A binder for this site must cover an exposed patch of methionine, leucine and proline side chains while accommodating the acidic groups at its edges. Burying such a patch calls for a close nonpolar fit, whereas any charge drawn out of water needs a polar partner. The target is an archaeal OB domain-containing protein, and the binder is a helical minibinder of 64 residues.

Target sequence: MTLTCVHDLQPKRYIHSFIGEIIRCYPLSMALVGDEPMPVRHVVLSDCSGWIRVKLWGQDALDAARGQCIQIHNVWCYQKQGGLWLSVGRQSRLMFRTQP

Starting binder sequence: MKKTEEEKKDRFERELIRLIYYNFKNKDYSKKILKLGKRILKWIIKKGNPKNRKSAKKVLKLIQ

Modelled complex:
Amino acid sequence: MTLTCVHDLQPKRYIHSFIGEIIRCYPLSMALVGDEPMPVRHVVLSDCSGWIRVKLWGQDALDAARGQCIQIHNVWCYQKQGGLWLSVGRQSRLMFRTQP
Amino acid sequence: MKKTEEEKKDRFERELIRLIYYNFKNKDYSKKILKLGKRILKWIIKKGNPKNRKSAKKVLKLIQ
């Protein structure tokens, strides 16, 4: 299993595996994906090397809470307004974990 | 599998209806947010889970 740290992230790349803790959880918001309504939420994930903003959709957006440990597979990394973001998509696998 | 997906969509609809109502009640809305909320409520009424239709109609009537 190959984990990528925040400080090694590159934009316009899929990240094979990433683990972090939610240190900030923004208010729930809403969007249309196509014509289908979807809850959306931004969070900040942190590991020992840094932090990154993450966009969560659907159930993940509803379930997210500060202090939760998240492992994400196959997540898209992109750059926006001078910072890196992770976008959890349909091809991604996200797990909420209770252990470090 | 079908059951889990329907439960997820039902939850999405309930939470979105609640969010739209909250934004309106607290006068925490812009023209853009109100327009988006109306579109979402109309979608739920037409294509969403039937058990959410009544509450979506109530909120839509309130914010029109």
């Amino acid at each position: 299993m190959t984990l990528t740290c925040v400080h090694d992230l590159q934009p316009k790349r899929y990240i094979h595996s990433f683990i972090g803790e939610i240190i900030r959880c923004y208010p729930l918001s809403m969007a249309l994906v196509g014509d289908e309504p979807m809850p959306v939420r931004h969070v900040v994930l942190s590991d020992c090397s840094g932090w990154i903003r993450v966009k969560l959709w659907g159930q993940d957006a509803l379930d997210a809470a500060r202090g939760q440990c998240i492992q994400i597979h196959n997540v898209w990394c992109y750059q926006k307004q001078g910072g890196l973001w992770l976008s959890v998509g349909r091809q991604s696998r996200l797990m909420f974990r209770t252990q470090p | 599998m079908k059951k889990t997906e329907e439960e997820k969509k039902d939850r999405f609809e309930r939470e979105l209806i609640r969010l739209i109502y909250y934004n309106f009640k607290n006068k925490d809305y812009s023209k853009k947010i109100l327009k988006l909320g109306k579109r979402i409520l109309k979608w739920i009424i037409k294509k969403g889970n039937p058990k959410n239709r009544k509450s979506a109609k109530k909120v839509l009537k309130l914010i029109q």

Every structure and binding outcome described here is computed, and none is measured. On the target, the site comprises a strand surface (S29 to L32 and E36 to P39), the loop residues L28, D35 and G58, and a helix bearing Q59, L62 and D63. The binder's first helix supplies the contacts from K8 to I20, and its second those from L36 to W43. Edited positions always belong to the binder, and the residues they touch to the target. Each variant is built on the running best, initially the starting design, and compared with it.

The first variant carries L16Y and R39Y. L16 lies against the target's M30, P37, M38 and P39, while R39 touches L32. The complex is predicted to be far less tight than the running best. No reliable binding arrangement emerges, so the cause is uncertain, though a phenol ring may be too bulky for the central leucine's place.

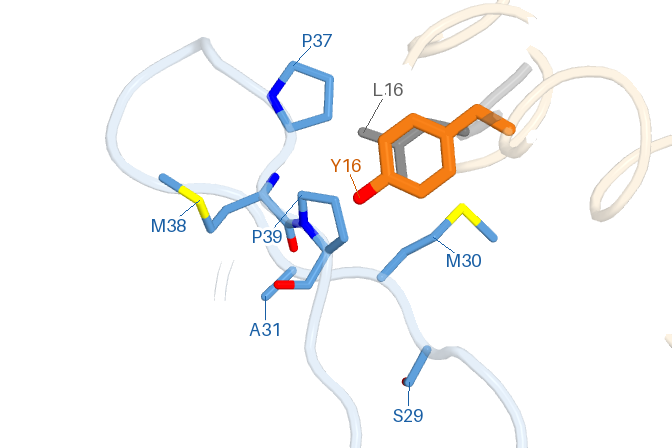
L16Y beside target M30, P37, M38 and P39, with the old side chain gray, the new one orange and target residues blue. Here and below, any dashes link polar atoms that lie close in one sampled model; a bond that most other predictions lack is treated as absent in the text.

F12Y and E15A both alter the first helix, where F12 nestles among M38, P39, G58, Q59 and L62, and E15 meets L62. Together they have essentially no effect on predicted binding, and neither is retained. The tyrosine keeps the phenylalanine's contacts and adds a hydrogen bond to the backbone of Q59, while alanine still reaches L62. The glutamate's charge appears dispensable here.

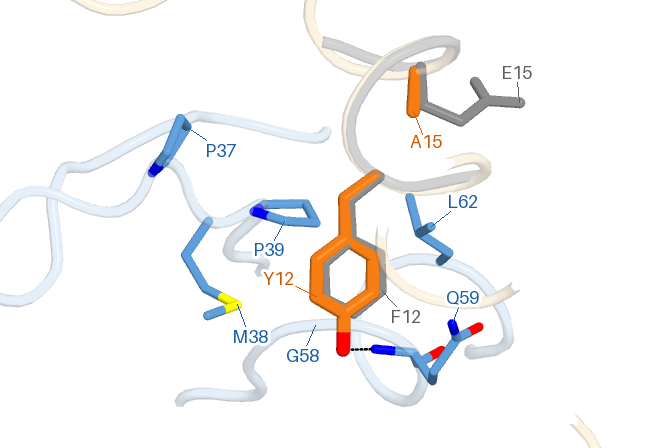
F12Y and E15A with target M38, P39, G58, Q59 and L62.

In the pair K8Q and I20D, the original lysine rests against Q59 and the isoleucine against M30. So edited, the binder is expected to bind much less strongly. Its position on the target becomes uncertain. Placing a carboxylate against methionine plausibly costs hydration without offering a polar partner in return.

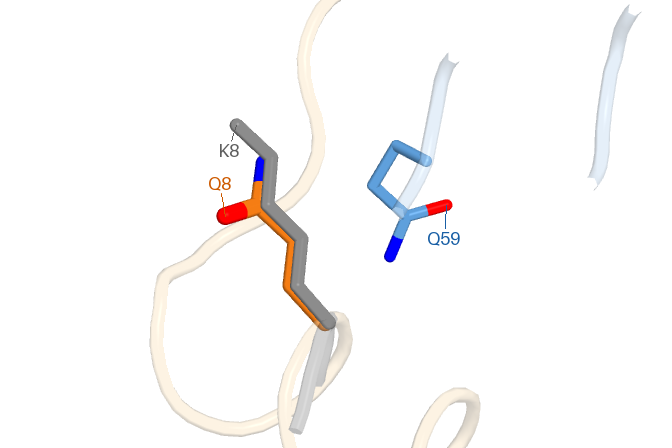
K8Q near target Q59, with the variant laid onto the earlier design's pose.

R11Y and W43M replace residues at opposite edges of the site. R11 hydrogen-bonds to Q59, touches L62 and forms a salt bridge with D63; W43 covers E36 and P37 and hydrogen-bonds to the backbone of D35. The computed verdict is a severe impairment. Y11 retains only L62, M43 shifts to L32 and D35, and the binder's K8 loses Q59. Losing polar attachments at both edges probably contributes.

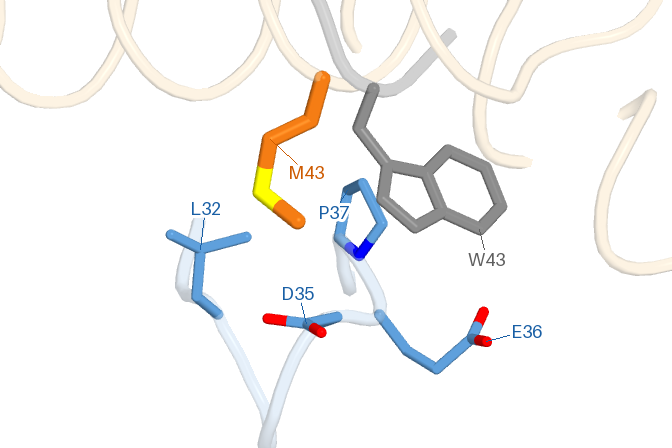
W43M with target L32, D35, E36 and P37.

E15Q neutralizes the glutamate beside L62, and L16F enlarges the leucine over M30 and the stretch from P37 to P39. The resulting complex is predicted to be much looser than with the running best. It has no dependable geometry. Since position 15 has already lost its charge without apparent harm, the ring at 16 is the likelier cause.

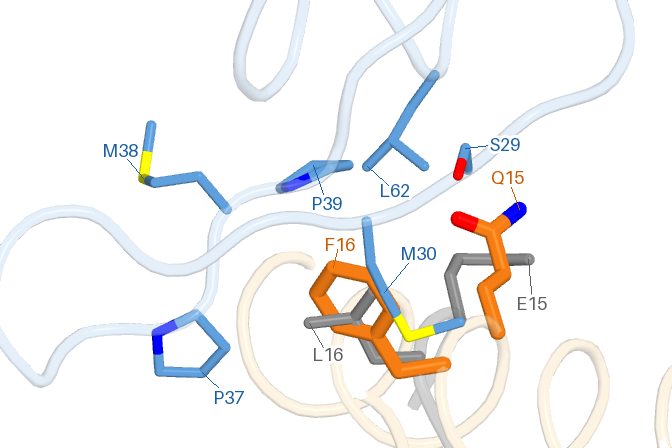
L16F and E15Q with target M30, P37, M38, P39 and L62.

K8Q returns alongside I40M, changing the lysine at Q59 and an isoleucine that touches M30, L32 and P37. The pair makes predicted binding much weaker. The binder cannot be placed with confidence. Methionine is nonpolar but lacks isoleucine's compact, branched shape; equally, K8Q could be responsible, as both of its variants fare poorly.

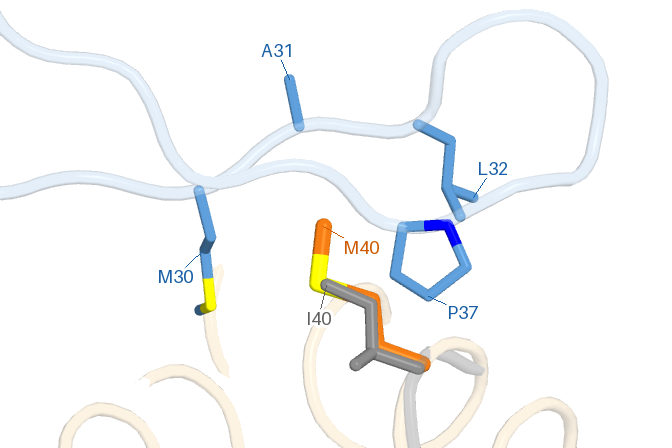
I40M with target M30, L32 and P37, overlaid on the earlier design's pose.

L16R and L36S exchange two leucines, the first over M30 and P37 to P39, the second against M30 and L32. In the prediction, this variant binds far less tightly than the running best. No clear complex is obtained. A charge amid nonpolar groups and a small hydroxyl side chain would both make poor cover for M30.

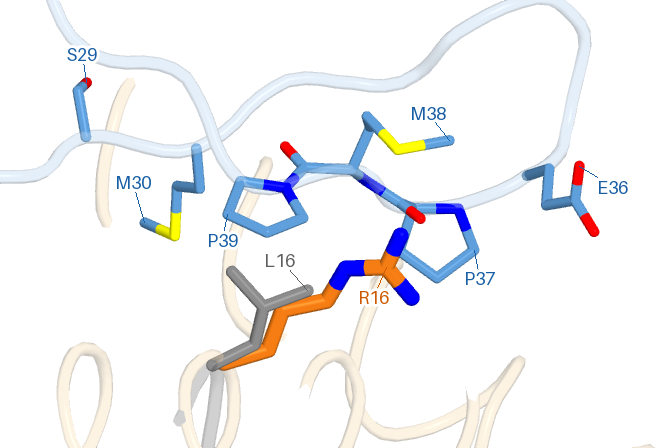
L16R with target M30, P37, M38 and P39, shown in the earlier design's pose.

K8S shortens the side chain beside Q59, and I40Y puts a ring where isoleucine meets M30, L32 and P37. These edits greatly impair modelled binding. The docking is again unresolved. Tyrosine may crowd the strand surface, although the effect of changing position 8 remains entangled with it.

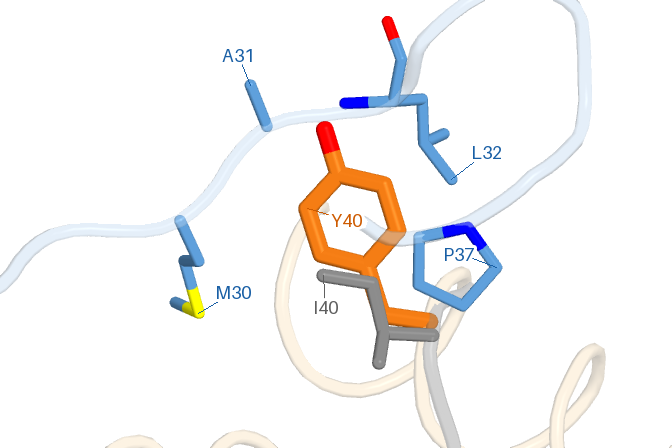
I40Y with target M30, L32 and P37, superposed on the earlier design's pose.

I20Y and W43F replace the isoleucine on M30 and the tryptophan that spans D35 to P37. The edited binder is expected to hold the target much less strongly. Its contacts cannot be assigned reliably. Phenylalanine lacks the indole NH that can bond to the backbone of D35, and tyrosine may fit poorly against M30.

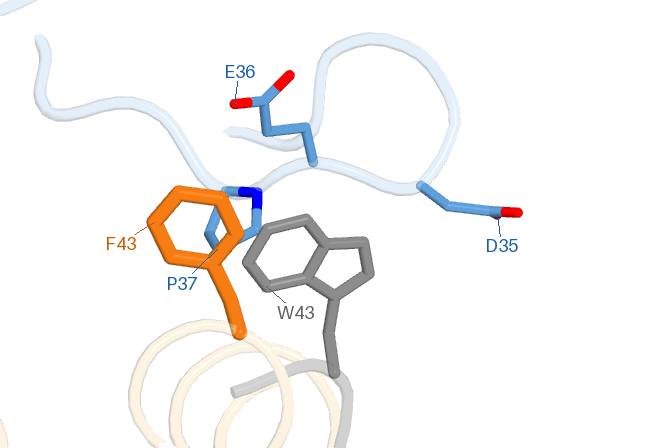
W43F with target D35, E36 and P37.

L16F is next paired with R39T, changing the leucine over M30 and P37 to P39 and the arginine at L32. The predicted verdict is a large impairment. F16 reaches the same target residues as leucine, but T39 has no persistent partner, and the binder's W43 loses its hydrogen bond to D35. The ring or the shortened neighbour may unsettle the second helix; a preserved set of partners need not mean a good fit.

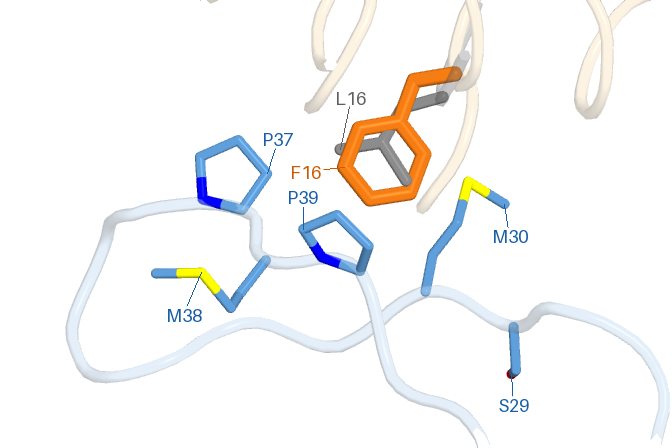
L16F with target M30, P37, M38 and P39.

R11M and E15F alter the residues flanking L62, of which the arginine also bonds to Q59 and D63. The modelled complex is likely much looser than with the running best. No trustworthy arrangement is found. Methionine cannot reproduce arginine's polar bonds, and phenylalanine adds bulk that may be hard to accommodate.

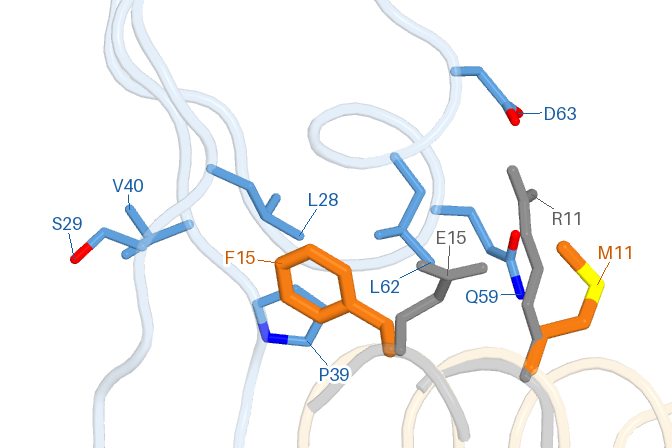
R11M and E15F with target Q59, L62 and D63, placed in the earlier design's pose.

R11L and E15L put leucine in place of the same arginine, attached to Q59, L62 and D63, and the same glutamate on L62. They make computed binding much weaker. The interface is left undefined, but the outcome suggests that surrounding L62 with hydrocarbon is no substitute for polar contacts with its neighbours.

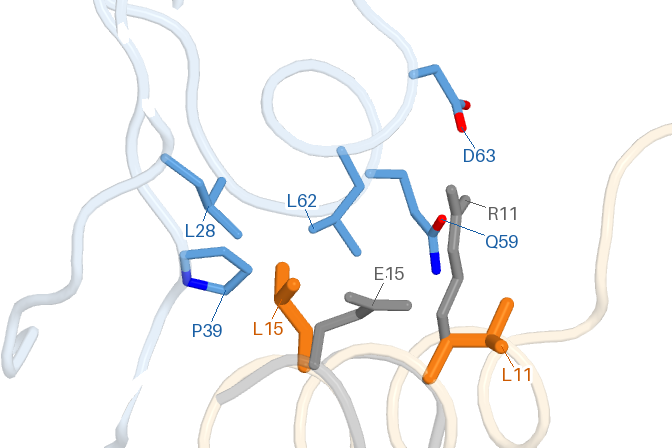
R11L and E15L with target Q59, L62 and D63, laid onto the earlier design's pose.

R11E reverses the charge that pairs with D63, and F12M removes the ring lying between M38, P39 and the target's helix. This variant is predicted to bind about as tightly as the running best and is not kept. E11 preserves the hydrogen bond to Q59 and the contact with L62, despite sitting near the like charge of D63. M12 touches only P39, G58 and L62, and the binder's L16 loses M30 and M38. The contacts do not explain this tolerance well, but the salt bridge appears nonessential.

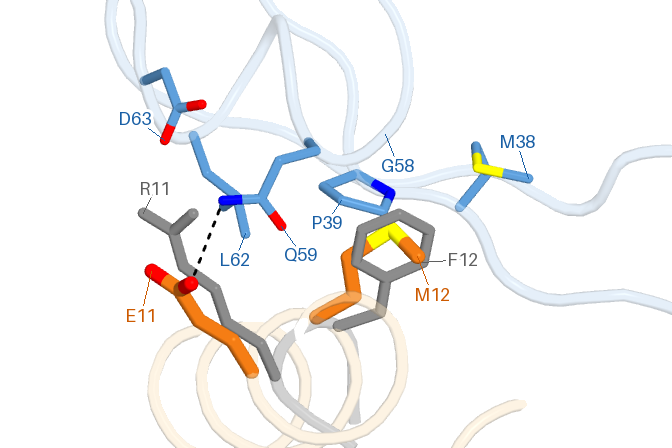
F12M and R11E with target P39, G58, Q59, L62 and D63.

I40Y and W43E change the second helix where isoleucine meets M30, L32 and P37 and tryptophan lies along D35 to P37. Introduced together, they sharply impair predicted binding. No credible placement results. Besides possible crowding by tyrosine, glutamate would bring negative charge toward the acidic D35 and E36.

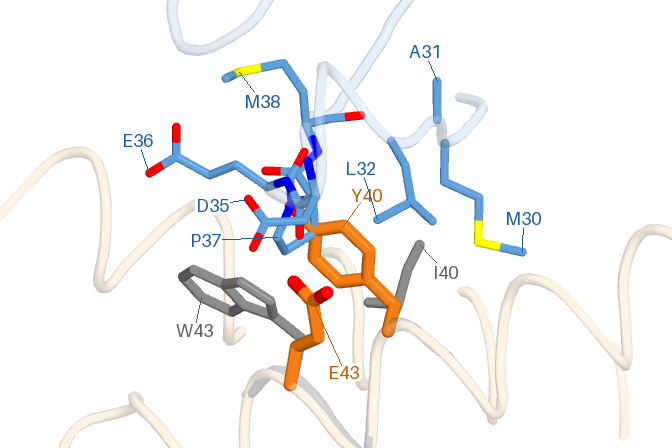
I40Y and W43E with target M30, L32, D35, E36 and P37, overlaid on the earlier design's pose.

K9R and L19V replace a lysine that forms a salt bridge with E36 and a leucine that touches L28, S29 and M30. With these edits the binder is expected to bind more strongly, and it becomes the running best. R9 keeps the salt bridge, lies against E36 and adds a hydrogen bond to the backbone of P37. V19 touches only L28, and the binder's R39 leaves L32. Arginine's ability to donate hydrogen bonds in several directions is an attractive explanation, though the valine may also contribute.

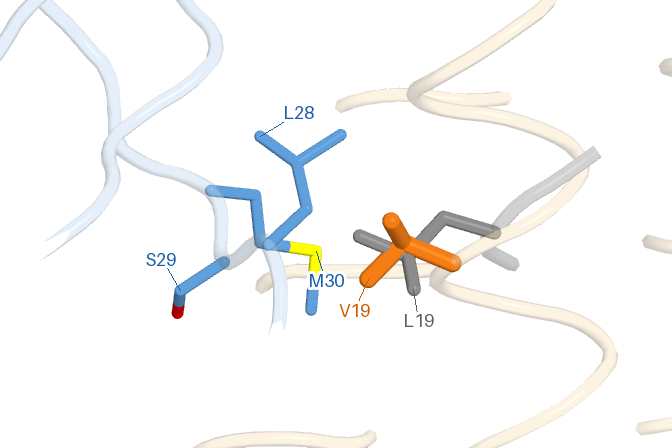
L19V with target L28, S29 and M30.

On this new background, L16M changes the leucine over M30 and P37 to P39, and I33Y a second-helix residue that only grazes M30. The computed verdict is a severe impairment. The binding mode is uncertain. Methionine is close to leucine in size, so shape may matter at position 16, unless the tyrosine disturbs the binder's own fold.

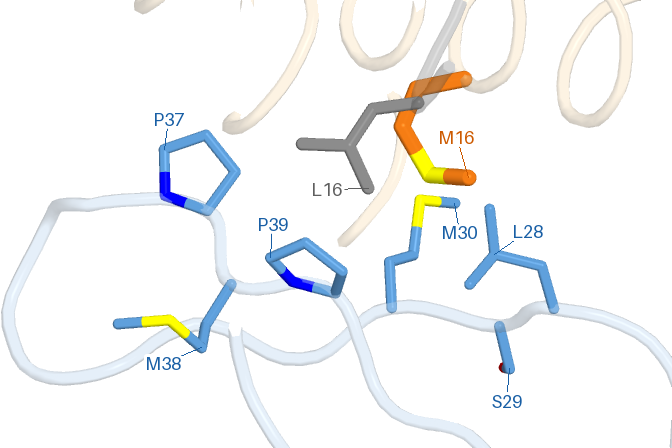
L16M with target M30, P37, M38 and P39.

K8V and R11F replace the lysine on Q59 and the arginine, which in this running best touches L62 and pairs with D63. The complex is predicted to be much looser. V8 makes no lasting contact, and F11 keeps only L62. The binder thus appears to lose much of its hold on the polar face of the target's helix.

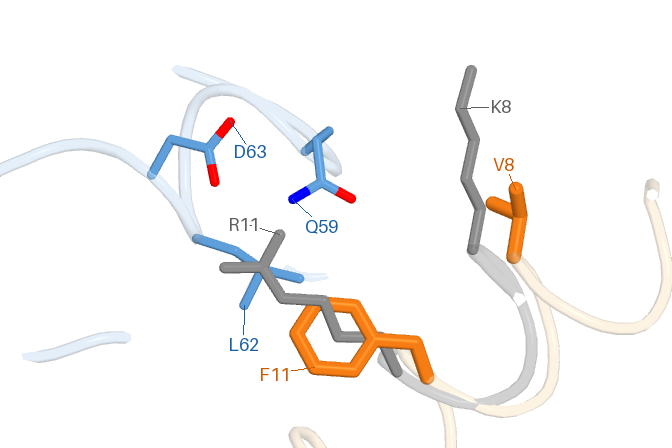
R11F and K8V with target Q59, L62 and D63.

E13D and E15A shorten two glutamates, the first without a regular target partner and the second beside L62. They make predicted binding stronger, and both join K9R and L19V in the running best. D13 remains out of steady contact, and A15 still touches L62. Elsewhere in the binder, R11 regains its hydrogen bond to Q59, while R39 returns to L32 and forms a salt bridge with D35. The benefit seems indirect, perhaps a better seating of the helices, and cannot be assigned to either edit alone.

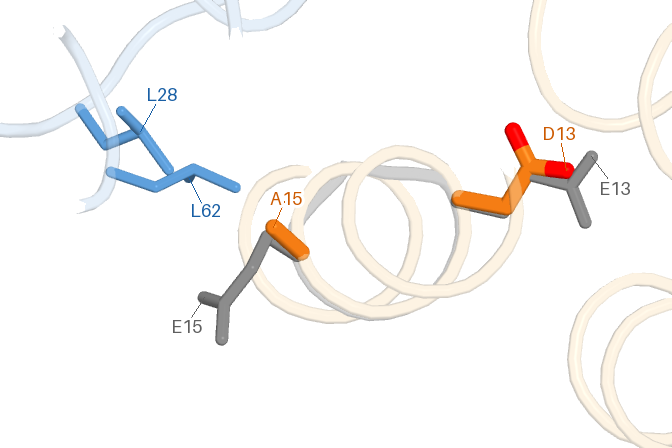
E15A and E13D with target L28 and L62.

R11H shortens the arginine that engages Q59, L62 and D63, while G37F adds a ring at a second-helix glycine that scarcely reaches M30. This variant is predicted to bind far less tightly than the running best. It yields no convincing interface. Histidine may lack the necessary reach, and the glycine's place may have no room for a ring.

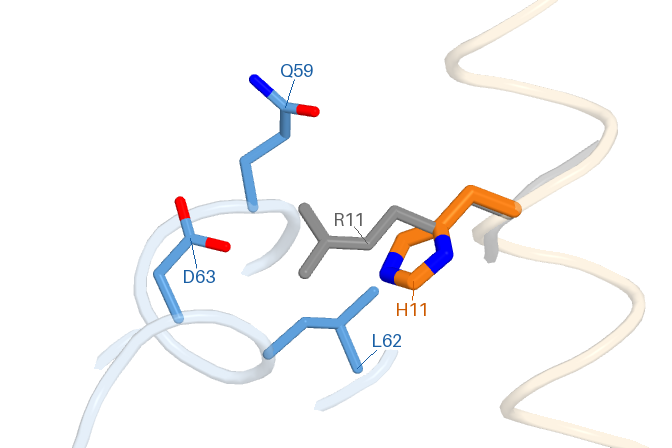
R11H with target Q59, L62 and D63, superposed on the earlier design's pose.

The best design overall carries K9R, E13D, E15A and L19V. Its interface is modelled with confidence, and its predicted binding is far stronger than that of the starting design.

Final binder sequence: MKKTEEEKRDRFDRALIRVIYYNFKNKDYSKKILKLGKRILKWIIKKGNPKNRKSAKKVLKLIQ

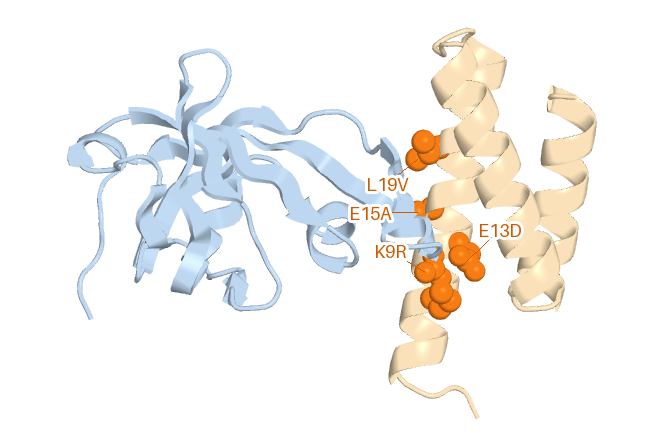
The whole final complex, with the target pale blue, the binder pale orange and the side chains that differ from the start as orange spheres.

Because every variant combines two edits, the preferences at individual positions remain inferences. At the centre, the predictions favor keeping the binder's branched aliphatic L16, I20, L36 and I40 over the target's M30, L32 and P37 to P39. Every variant that changes one of these fares much worse, whether it introduces a ring, a polar group or methionine. Position 12 fills the space beside the target's P39, G58 and L62 and appears more permissive, accepting phenylalanine, tyrosine or methionine. Small side chains suffice at 15 and 19, with alanine on L62 and valine on L28.

At the edges, the predictions favor long polar side chains: K8 beside the target's Q59, R9 at E36 and the backbone of P37, R11 at Q59 and D63, and R39 at L32 and D35. Glutamate is tolerated at 11 in one pairing, suggesting that reach and hydrogen bonding matter more there than charge. W43 combines a broad ring with a hydrogen bond to the target's backbone, and no variant replacing it holds up. The changes to avoid, on this computed evidence, are bulk or charge in the nonpolar centre, nonpolar or ring side chains at position 11, and loss of the tryptophan.